# Reshaping a minibinder for a bacterial monooxygenase

An aspartate sits one helical turn from a pair of histidines, offering a negative charge beside rings that can both pack and hydrogen bond. It belongs to our target, an antibiotic biosynthesis monooxygenase from a Chloroflexota bacterium.

Target sequence: METVAIVLSVGEDRVDEFEQGFREHELPVWQDLSGRGVLVRASLSRLAITFQRTPDATEYLVIAVFADSEGHHQHDSHPGFQAWNTLADAYQVREPLAFGGETILRVDA

Starting minibinder, 80 residues: SNLLGIEVDPEVAKAFFENPDLLHDLAKQAEARGSNEAYRRAIEILEKLLAHSPPEKGQAAASMRYRIQALIKKFRKQIQ

Modelled complex:
Amino acid sequence: METVAIVLSVGEDRVDEFEQGFREHELPVWQDLSGRGVLVRASLSRLAITFQRTPDATEYLVIAVFADSEGHHQHDSHPGFQAWNTLADAYQVREPLAFGGETILRVDA
Amino acid sequence: SNLLGIEVDPEVAKAFFENPDLLHDLAKQAEARGSNEAYRRAIEILEKLLAHSPPEKGQAAASMRYRIQALIKKFRKQIQ
Repeated sequence: METVAIVLSVGEDRVDEFEQGFREHELPVWQDLSGRGVLVRASLSRLAITFQRTPDATEYLVIAVFADSEGHHQHDSHPGFQAWNTLADAYQVREPLAFGGETILRVDA
Repeated sequence: SNLLGIEVDPEVAKAFFENPDLLHDLAKQAEARGSNEAYRRAIEILEKLLAHSPPEKGQAAASMRYRIQALIKKFRKQIQ
């Protein structure tokens, strides 16, 4: 099981467009991969409290938990994600931060 | 084709960042051989891919850099 966390920094003038695009393009990819059992959990959160602030931007935390590294590959190679990424790169005001590792402890409902 | 035999330049790196299947295939080829030599060669290629990483901002590029680094760490652990 692999947890991936990504921080995206979106220009304040593009927030509504980014969130709408994420809902229309990336959310269906998550739903498809979840239905295939390769995506265990995913979320997009607006960050309210950060250690560092990016000026004139809204920051988002993307969390994705994959069953394994094969699931991560299936997401990154998914045509829907590739199409979304082509559109979404224009919203980023800085290089995204990416973190990840093996999920070794978890609690679920 | 034999990805363990490639030379990495900026055009090859761009191809890898545009097509995640290439990274997946490289990793599978190294694992299929399973030798210390195969893992060392894969690490050399992966390090060169990072050195030629395109300047693009985006989730896909960030994810690719993460996955390359994760593979380097994984393959270093496989070397006996």

Every structure and every shift in binding here is a computed prediction, unconfirmed by measurement.

The binder's fourth helix supplies most of the starting interface. Its Ser63 and Arg67 meet that aspartate, the target's Asp76, while its Gln59 lies against target Phe81 and its Tyr66 against the target's strands. Mutations are always in the binder and are made on the working design, the best one so far.

## 1. Asp21 to Ser, Arg67 to Ile

Could Asp21 to Ser with Arg67 to Ile boost affinity? No, predicted binding falls sharply.

Both original residues hydrogen bond to target His73, and Arg67 also forms a salt bridge with target Asp76. Serine is shorter and isoleucine's side chain cannot hydrogen bond, which may explain why no reliable complex emerges.

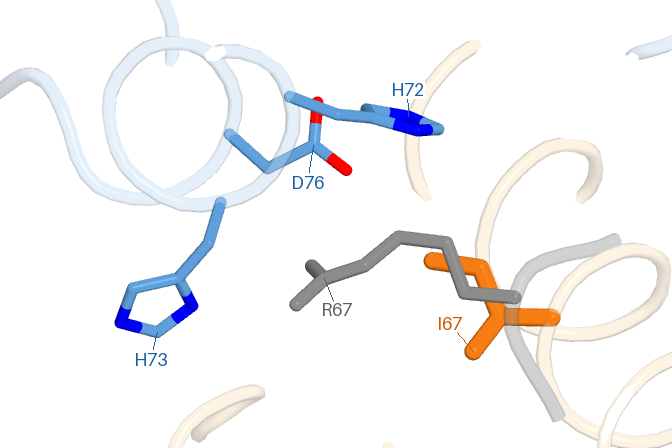
Arg67 to Ile, with the old side chain gray, the new one orange, and target His72, His73 and Asp76 blue. Here and below, any dashes link polar atoms that lie close in one sampled model; the text counts only contacts that most of the models share.

## 2. Gly58 to Leu, Ala62 to Ile

Would you expect Gly58 to Leu with Ala62 to Ile to push affinity up or down? Far down, by prediction.

Gly58, in the loop before the fourth helix, skims the target near its Asp89, and Ala62 rests on target Pro96. Larger side chains may crowd this close approach, though the variant's placement is too uncertain to tell.

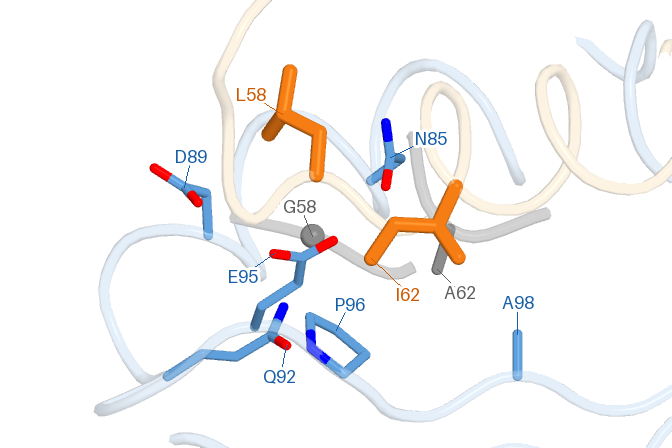
Gly58 to Leu and Ala62 to Ile near target Asp89, Glu95 and Pro96.

## 3. Gly58 to Tyr, Arg67 to Lys

Does Gly58 to Tyr with Arg67 to Lys make a stronger or weaker binder? Weaker, as modelled, with no dependable pose.

A ring may fit poorly where glycine grazes target Asn85 and Pro96. Lysine keeps the charge that suits target Asp76, but lacks arginine's flat end for lying against histidines.

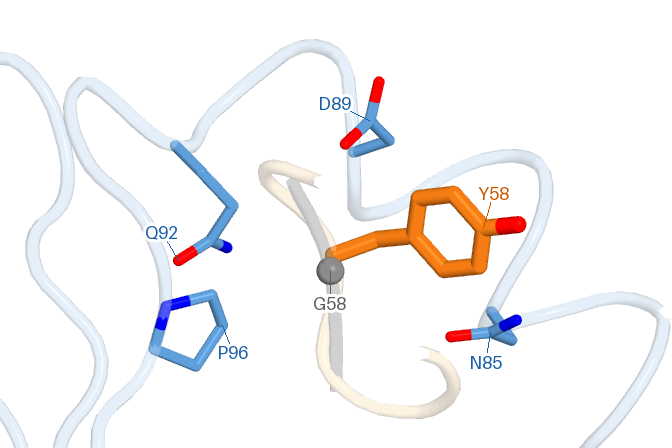
Gly58 to Tyr near target Asn85, Asp89, Gln92 and Pro96.

## 4. His24 to Asn, Lys57 to Pro

Could His24 to Asn with Lys57 to Pro improve binding? No, it likely reduces it.

On the second helix, asparagine keeps histidine's contact with target His73. In the loop, Lys57 lies along target Gln92, Val93 and Arg94, whereas proline meets target Glu95 instead. Lost reach or a stiffer loop could be the cost.

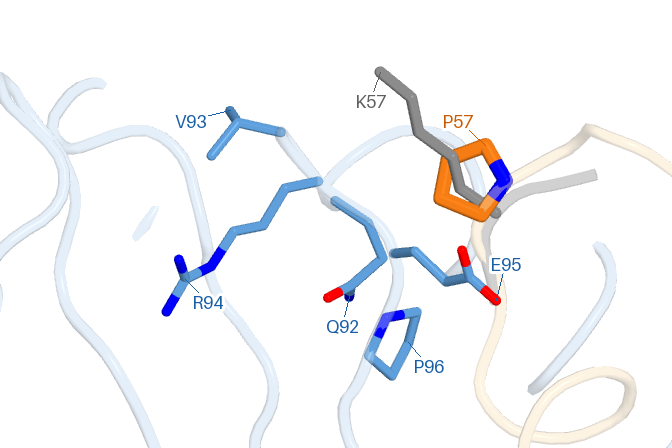
Lys57 to Pro beside the target stretch from Gln92 to Pro96.

## 5. Asp21 to Ile, Lys57 to Ala

Which way does affinity move with Asp21 to Ile and Lys57 to Ala? Down, the prediction says.

Isoleucine cannot reproduce aspartate's hydrogen bond to target His73, and alanine offers little surface to target Gln92 through Arg94. Without a trustworthy pose, both explanations remain inferences.

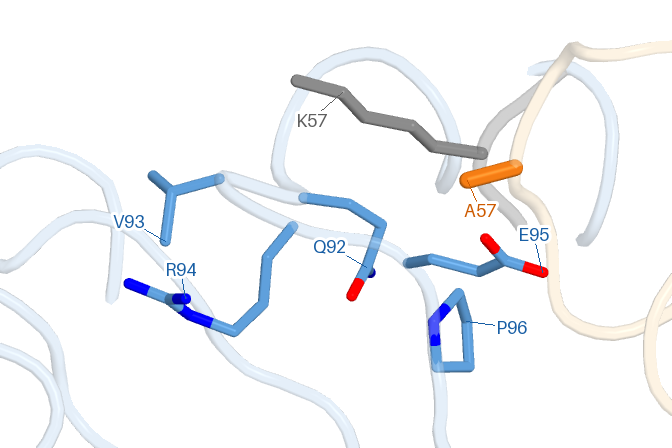
Lys57 to Ala near target Gln92, Val93 and Arg94.

## 6. Ala60 to Val, Ala62 to Met

Is the design with Ala60 to Val and Ala62 to Met stronger or weaker? Much weaker, by prediction.

On the fourth helix, Ala60 sits against target Phe81 and Asn85, and Ala62 against target Pro96. Added bulk may keep the helix from seating, but no convincing arrangement emerges to show it.

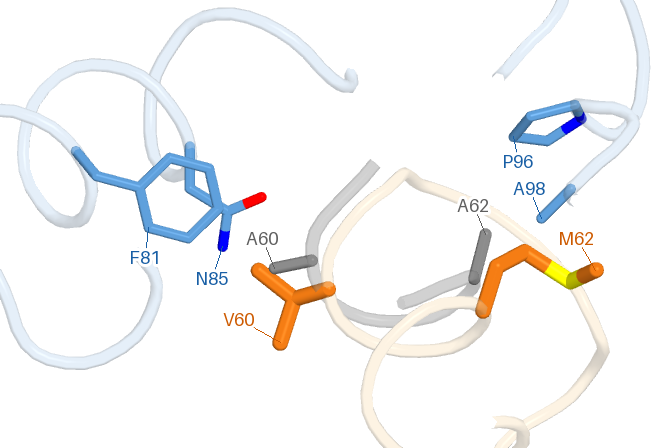
Ala60 to Val and Ala62 to Met with target Phe81, Asn85, Pro96 and Ala98.

## 7. Tyr66 to Ala, Arg67 to Ser

Could Tyr66 to Ala with Arg67 to Ser tighten binding? No, it likely loosens it.

Tyr66 covers target His72, Phe99 and Gly100 and hydrogen bonds to target Glu2, while alanine merely brushes target Ala98. Serine gives up the salt bridge to target Asp76. A new hydrogen bond from binder Asp21 to target Ser77 apparently cannot repay these losses.

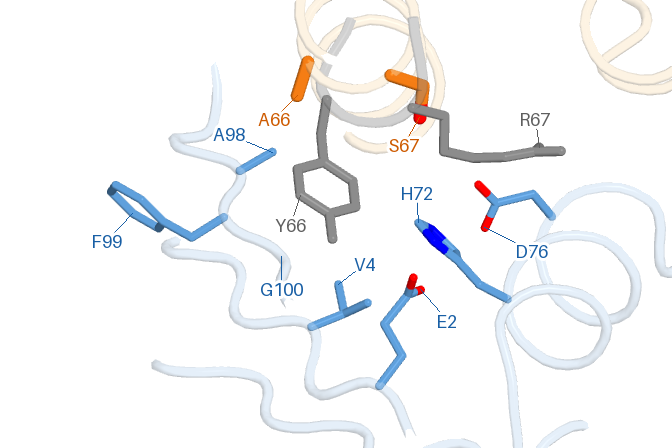
Tyr66 to Ala and Arg67 to Ser with target Glu2, His72, Asp76 and Phe99.

## 8. Gln59 to Arg, Tyr66 to Ile

What do you think of Gln59 to Arg with Tyr66 to Ile: affinity up or down? Up, as computed, and this becomes the working design.

Arginine keeps glutamine's packing against target Ile6 and Phe81, adds target Leu8, and forms a salt bridge with target Glu26. Its long stem and charged tip seem suited to a hydrophobic patch with an acid alongside. Ile66 rests on target Ala98 and Phe99 without tyrosine's hydrogen bonds. The gain belongs to the pair.

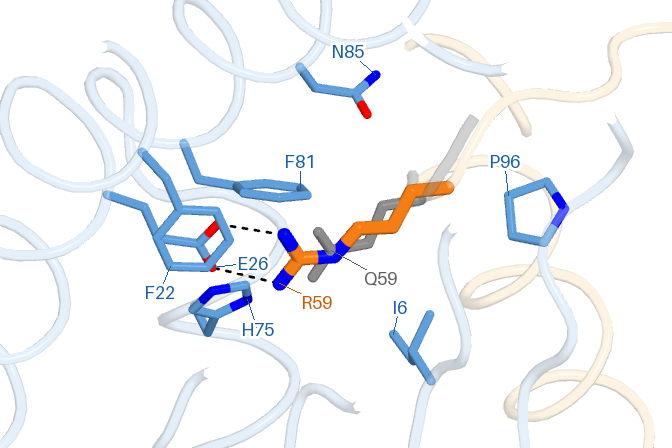
Gln59 to Arg among target Ile6, Phe22, Glu26 and Phe81.

## 9. Asp21 to Ile, Ile66 to Glu

Is the variant with Asp21 to Ile and Ile66 to Glu stronger or weaker than the working design? Far weaker, in prediction, and its position is unresolved.

Isoleucine removes the group that bonds to target His73. Glutamate brings a charge to the nonpolar target Ala98 and Phe99, where shedding water is probably costly.

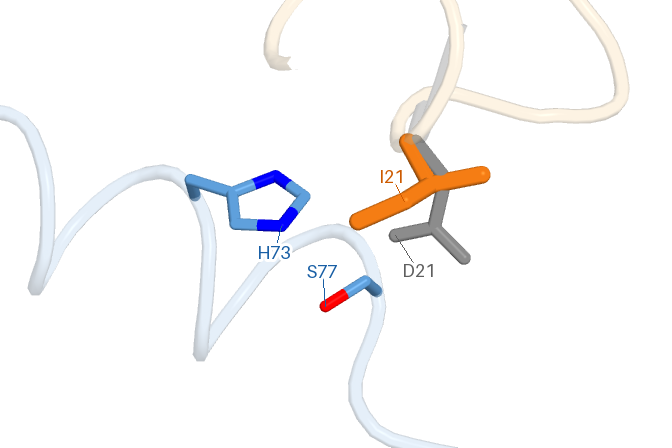
Asp21 to Ile, laid onto the earlier design's pose, near target His73 and Ser77.

## 10. Pro20 to Thr, Arg67 to Tyr

Could Pro20 to Thr with Arg67 to Tyr raise affinity? No, it likely lowers it.

Pro20, on the second helix, nestles against target Asp76 and Ser77, which threonine only grazes. Tyrosine keeps arginine's contact with target His72 but loses those with target His73 and Asp76. Together they appear to loosen the hold on this target helix.

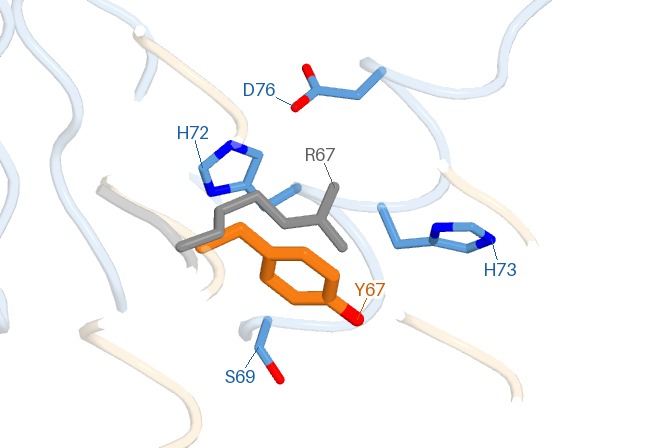
Arg67 to Tyr beside target His72, His73 and Asp76.

## 11. Pro54 to Gly, Arg76 to Glu

Do Pro54 to Gly and Arg76 to Glu send affinity up or down? Up, by prediction, and both are carried forward.

Neither the loop position 54 nor the helical position 76 holds a lasting target contact, before or after. Elsewhere, the backbone of binder Gly58 and Arg59 is involved in a rearrangement, with new backbone hydrogen bonds to target Glu95 and Asp89 respectively, while binder Ala60 eases away from target Phe81 and Asn85. A freer loop may permit this, but the cause is uncertain.

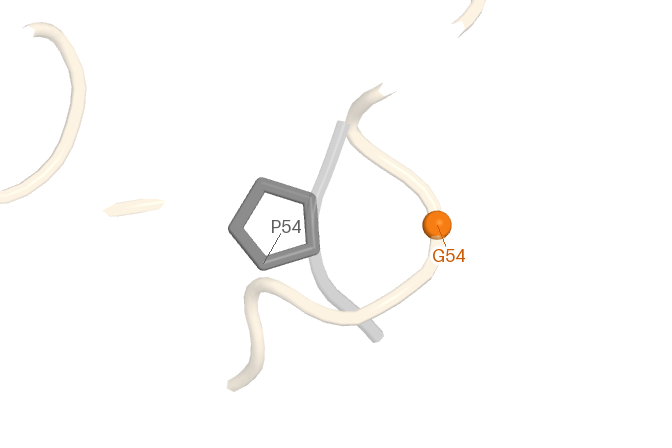
Pro54 to Gly, with the old binder laid onto the new pose and no target residue close enough to draw.

## 12. Pro20 to Val, Ala60 to Val

Is the binder stronger or weaker with Pro20 to Val and Ala60 to Val? Neither: it is predicted to be about on par, so the working design stays.

Val20 adds packing against target Asp76, and Val60 against target Phe81. However, binder Ser63 loses its hydrogen bonds to target His72 and Asp76, so gains and losses may cancel.

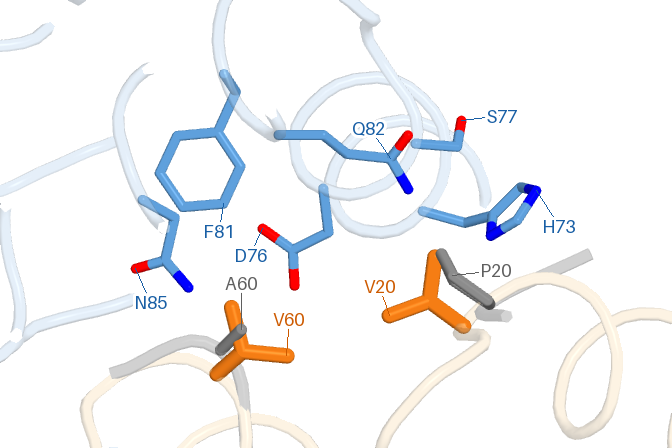
Pro20 to Val and Ala60 to Val with target Asp76, Ser77, Phe81 and Asn85.

## 13. Asn36 to Asp, Ile66 to Tyr

Could Asn36 to Asp with Ile66 to Tyr boost binding? No, it likely stays level, and neither is kept.

Position 36, on the third helix, makes no steady contact. Tyrosine regains its hydrogen bond to target Glu2 and, like isoleucine, covers target Phe99 and Gly100. Either residue seems to serve, which suggests that Arg59 drives the gain in design 8.

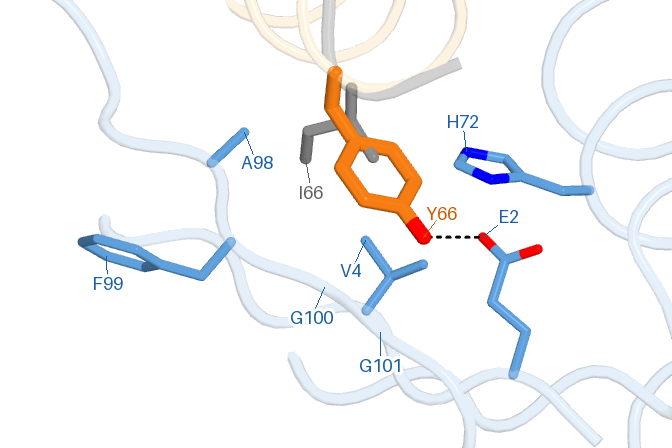
Ile66 to Tyr among target Glu2, Val4, His72, Phe99 and Gly100.

## 14. Pro20 to Gly, Arg67 to Glu

Where would you expect Pro20 to Gly with Arg67 to Glu to take affinity? Down, as modelled.

Glycine gives up proline's packing against target Ser77. Glutamate trades arginine's contacts with target His72 and His73 for a negative charge near target Asp76. Lost packing and repulsion are both plausible causes.

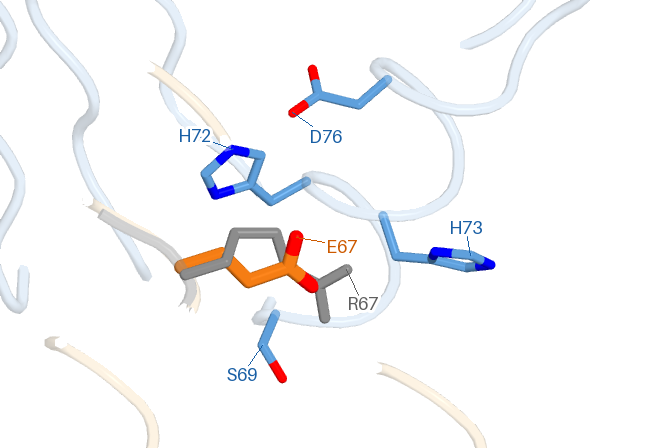
Arg67 to Glu beside target His72, His73 and Asp76.

## 15. Gly58 to Ala, Ala60 to Val

Does Gly58 to Ala with Ala60 to Val give a stronger or weaker binder? Far weaker, the prediction says.

The backbone hydrogen bond at position 58 moves from target Glu95 to target Asp89, and Val60 presses against target Phe81 and Asn85. Since Val60 is tolerated in design 12, suspicion falls on losing glycine, whose small size and flexibility the loop may need.

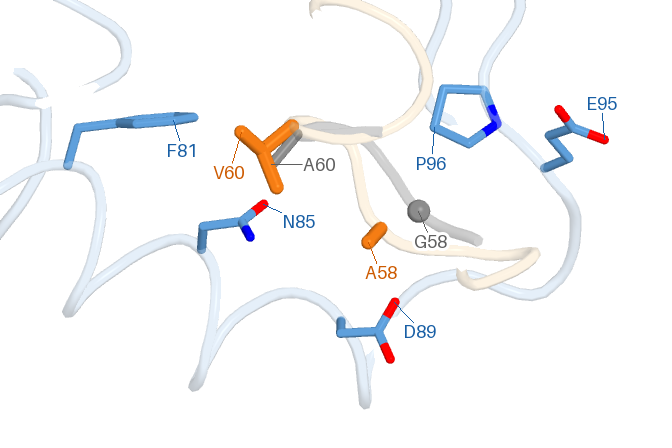
Gly58 to Ala and Ala60 to Val with target Phe81, Asn85, Asp89 and Glu95.

## 16. Ser63 to Asn, Ile66 to Val

Could Ser63 to Asn with Ile66 to Val strengthen binding? No, it likely weakens it.

Asparagine still hydrogen bonds to target His72 and Asp76, and valine still lies on target Ala98, Phe99 and Gly100. With the partners unchanged, the contacts do not explain the drop.

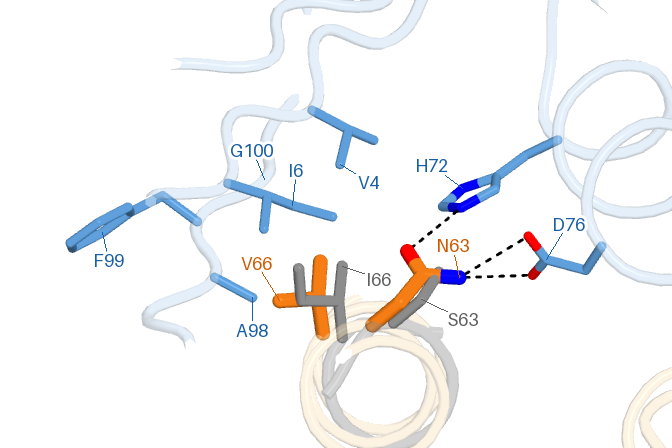
Ser63 to Asn and Ile66 to Val with target His72, Asp76, Ala98 and Phe99.

## 17. Asp21 to Asn, Arg67 to Glu

Do Asp21 to Asn and Arg67 to Glu push affinity up or down? Neither direction, by prediction, and the working design is unchanged.

Asparagine loses the hydrogen bond to target His73, and glutamate again approaches target Asp76. Removing one acid may offset adding another, or the drop in design 14 may owe more to Gly20. Either way, Arg67 appears replaceable here.

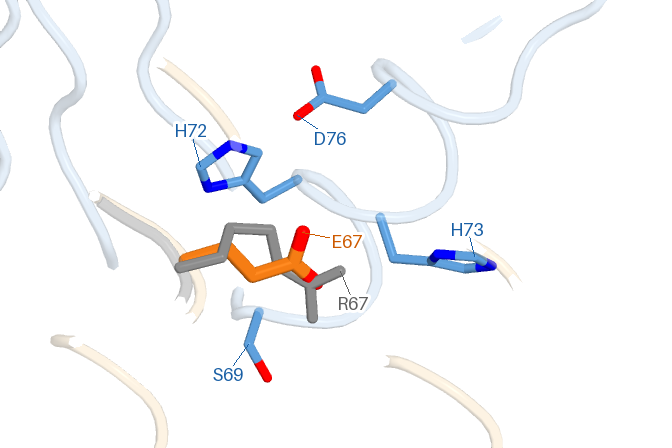
Arg67 to Glu near target Ser69, His72, His73 and Asp76.

## 18. Glu18 to Ser, Leu46 to Ala, Glu56 to Phe

Is the design with Glu18 to Ser, Leu46 to Ala and Glu56 to Phe stronger or weaker? Stronger, as computed, and all three are kept.

They lie in the first helix, third helix and loop respectively, and none engages the target steadily, before or after. Binder Pro20 regains target Asp76, while binder Arg59 leaves target Ile6. These shifts do not account for the gain, which may be indirect.

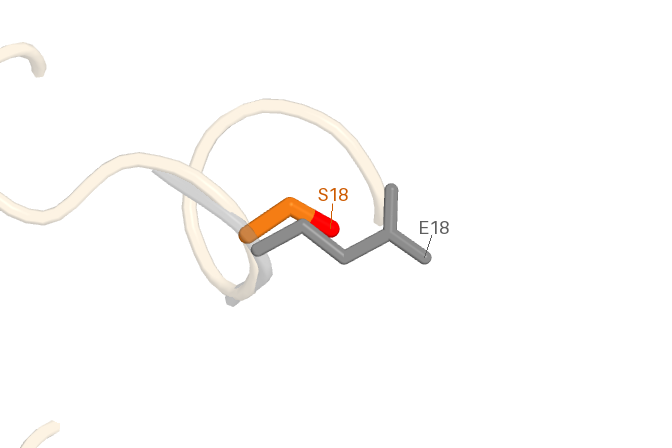
Glu18 to Ser, with no target residue near enough to draw.

## What the target asks of a binder

The best design is design 18: SNLLGIEVDPEVAKAFFSNPDLLHDLAKQAEARGSNEAYRRAIEIAEKLLAHSGPFKGRAAASMRIRIQALIKKFEKQIQ

It carries Glu18 to Ser, Leu46 to Ala, Pro54 to Gly, Glu56 to Phe, Gln59 to Arg, Tyr66 to Ile and Arg76 to Glu. It is predicted to bind far better than the start, with a confidently modelled interface.

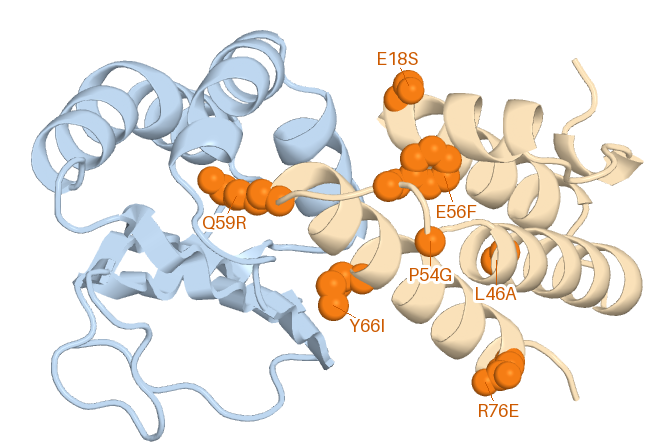
The final complex, with the target pale blue, the binder pale orange and side chains that differ from the start as orange spheres.

Because mutations always come in groups, lessons about single positions are inferences. The predictions favor a long, positive side chain at binder position 59, passing target Leu8 and Phe81 to reach target Glu26. They favor glycine at 58, a small hydrogen-bonding serine at 63 for target His72 and Asp76, and isoleucine or tyrosine at 66 over target Phe99. Binder Pro20, Asp21, His24 and Arg67 line the target's histidine-bearing helix with some room for substitution, and changes away from the interface can also help.

The predictions argue against any side chain at binder position 58 and, less certainly, against bulk at 62, isoleucine at 21, a shorter residue at 57, or a small or acidic one at 66.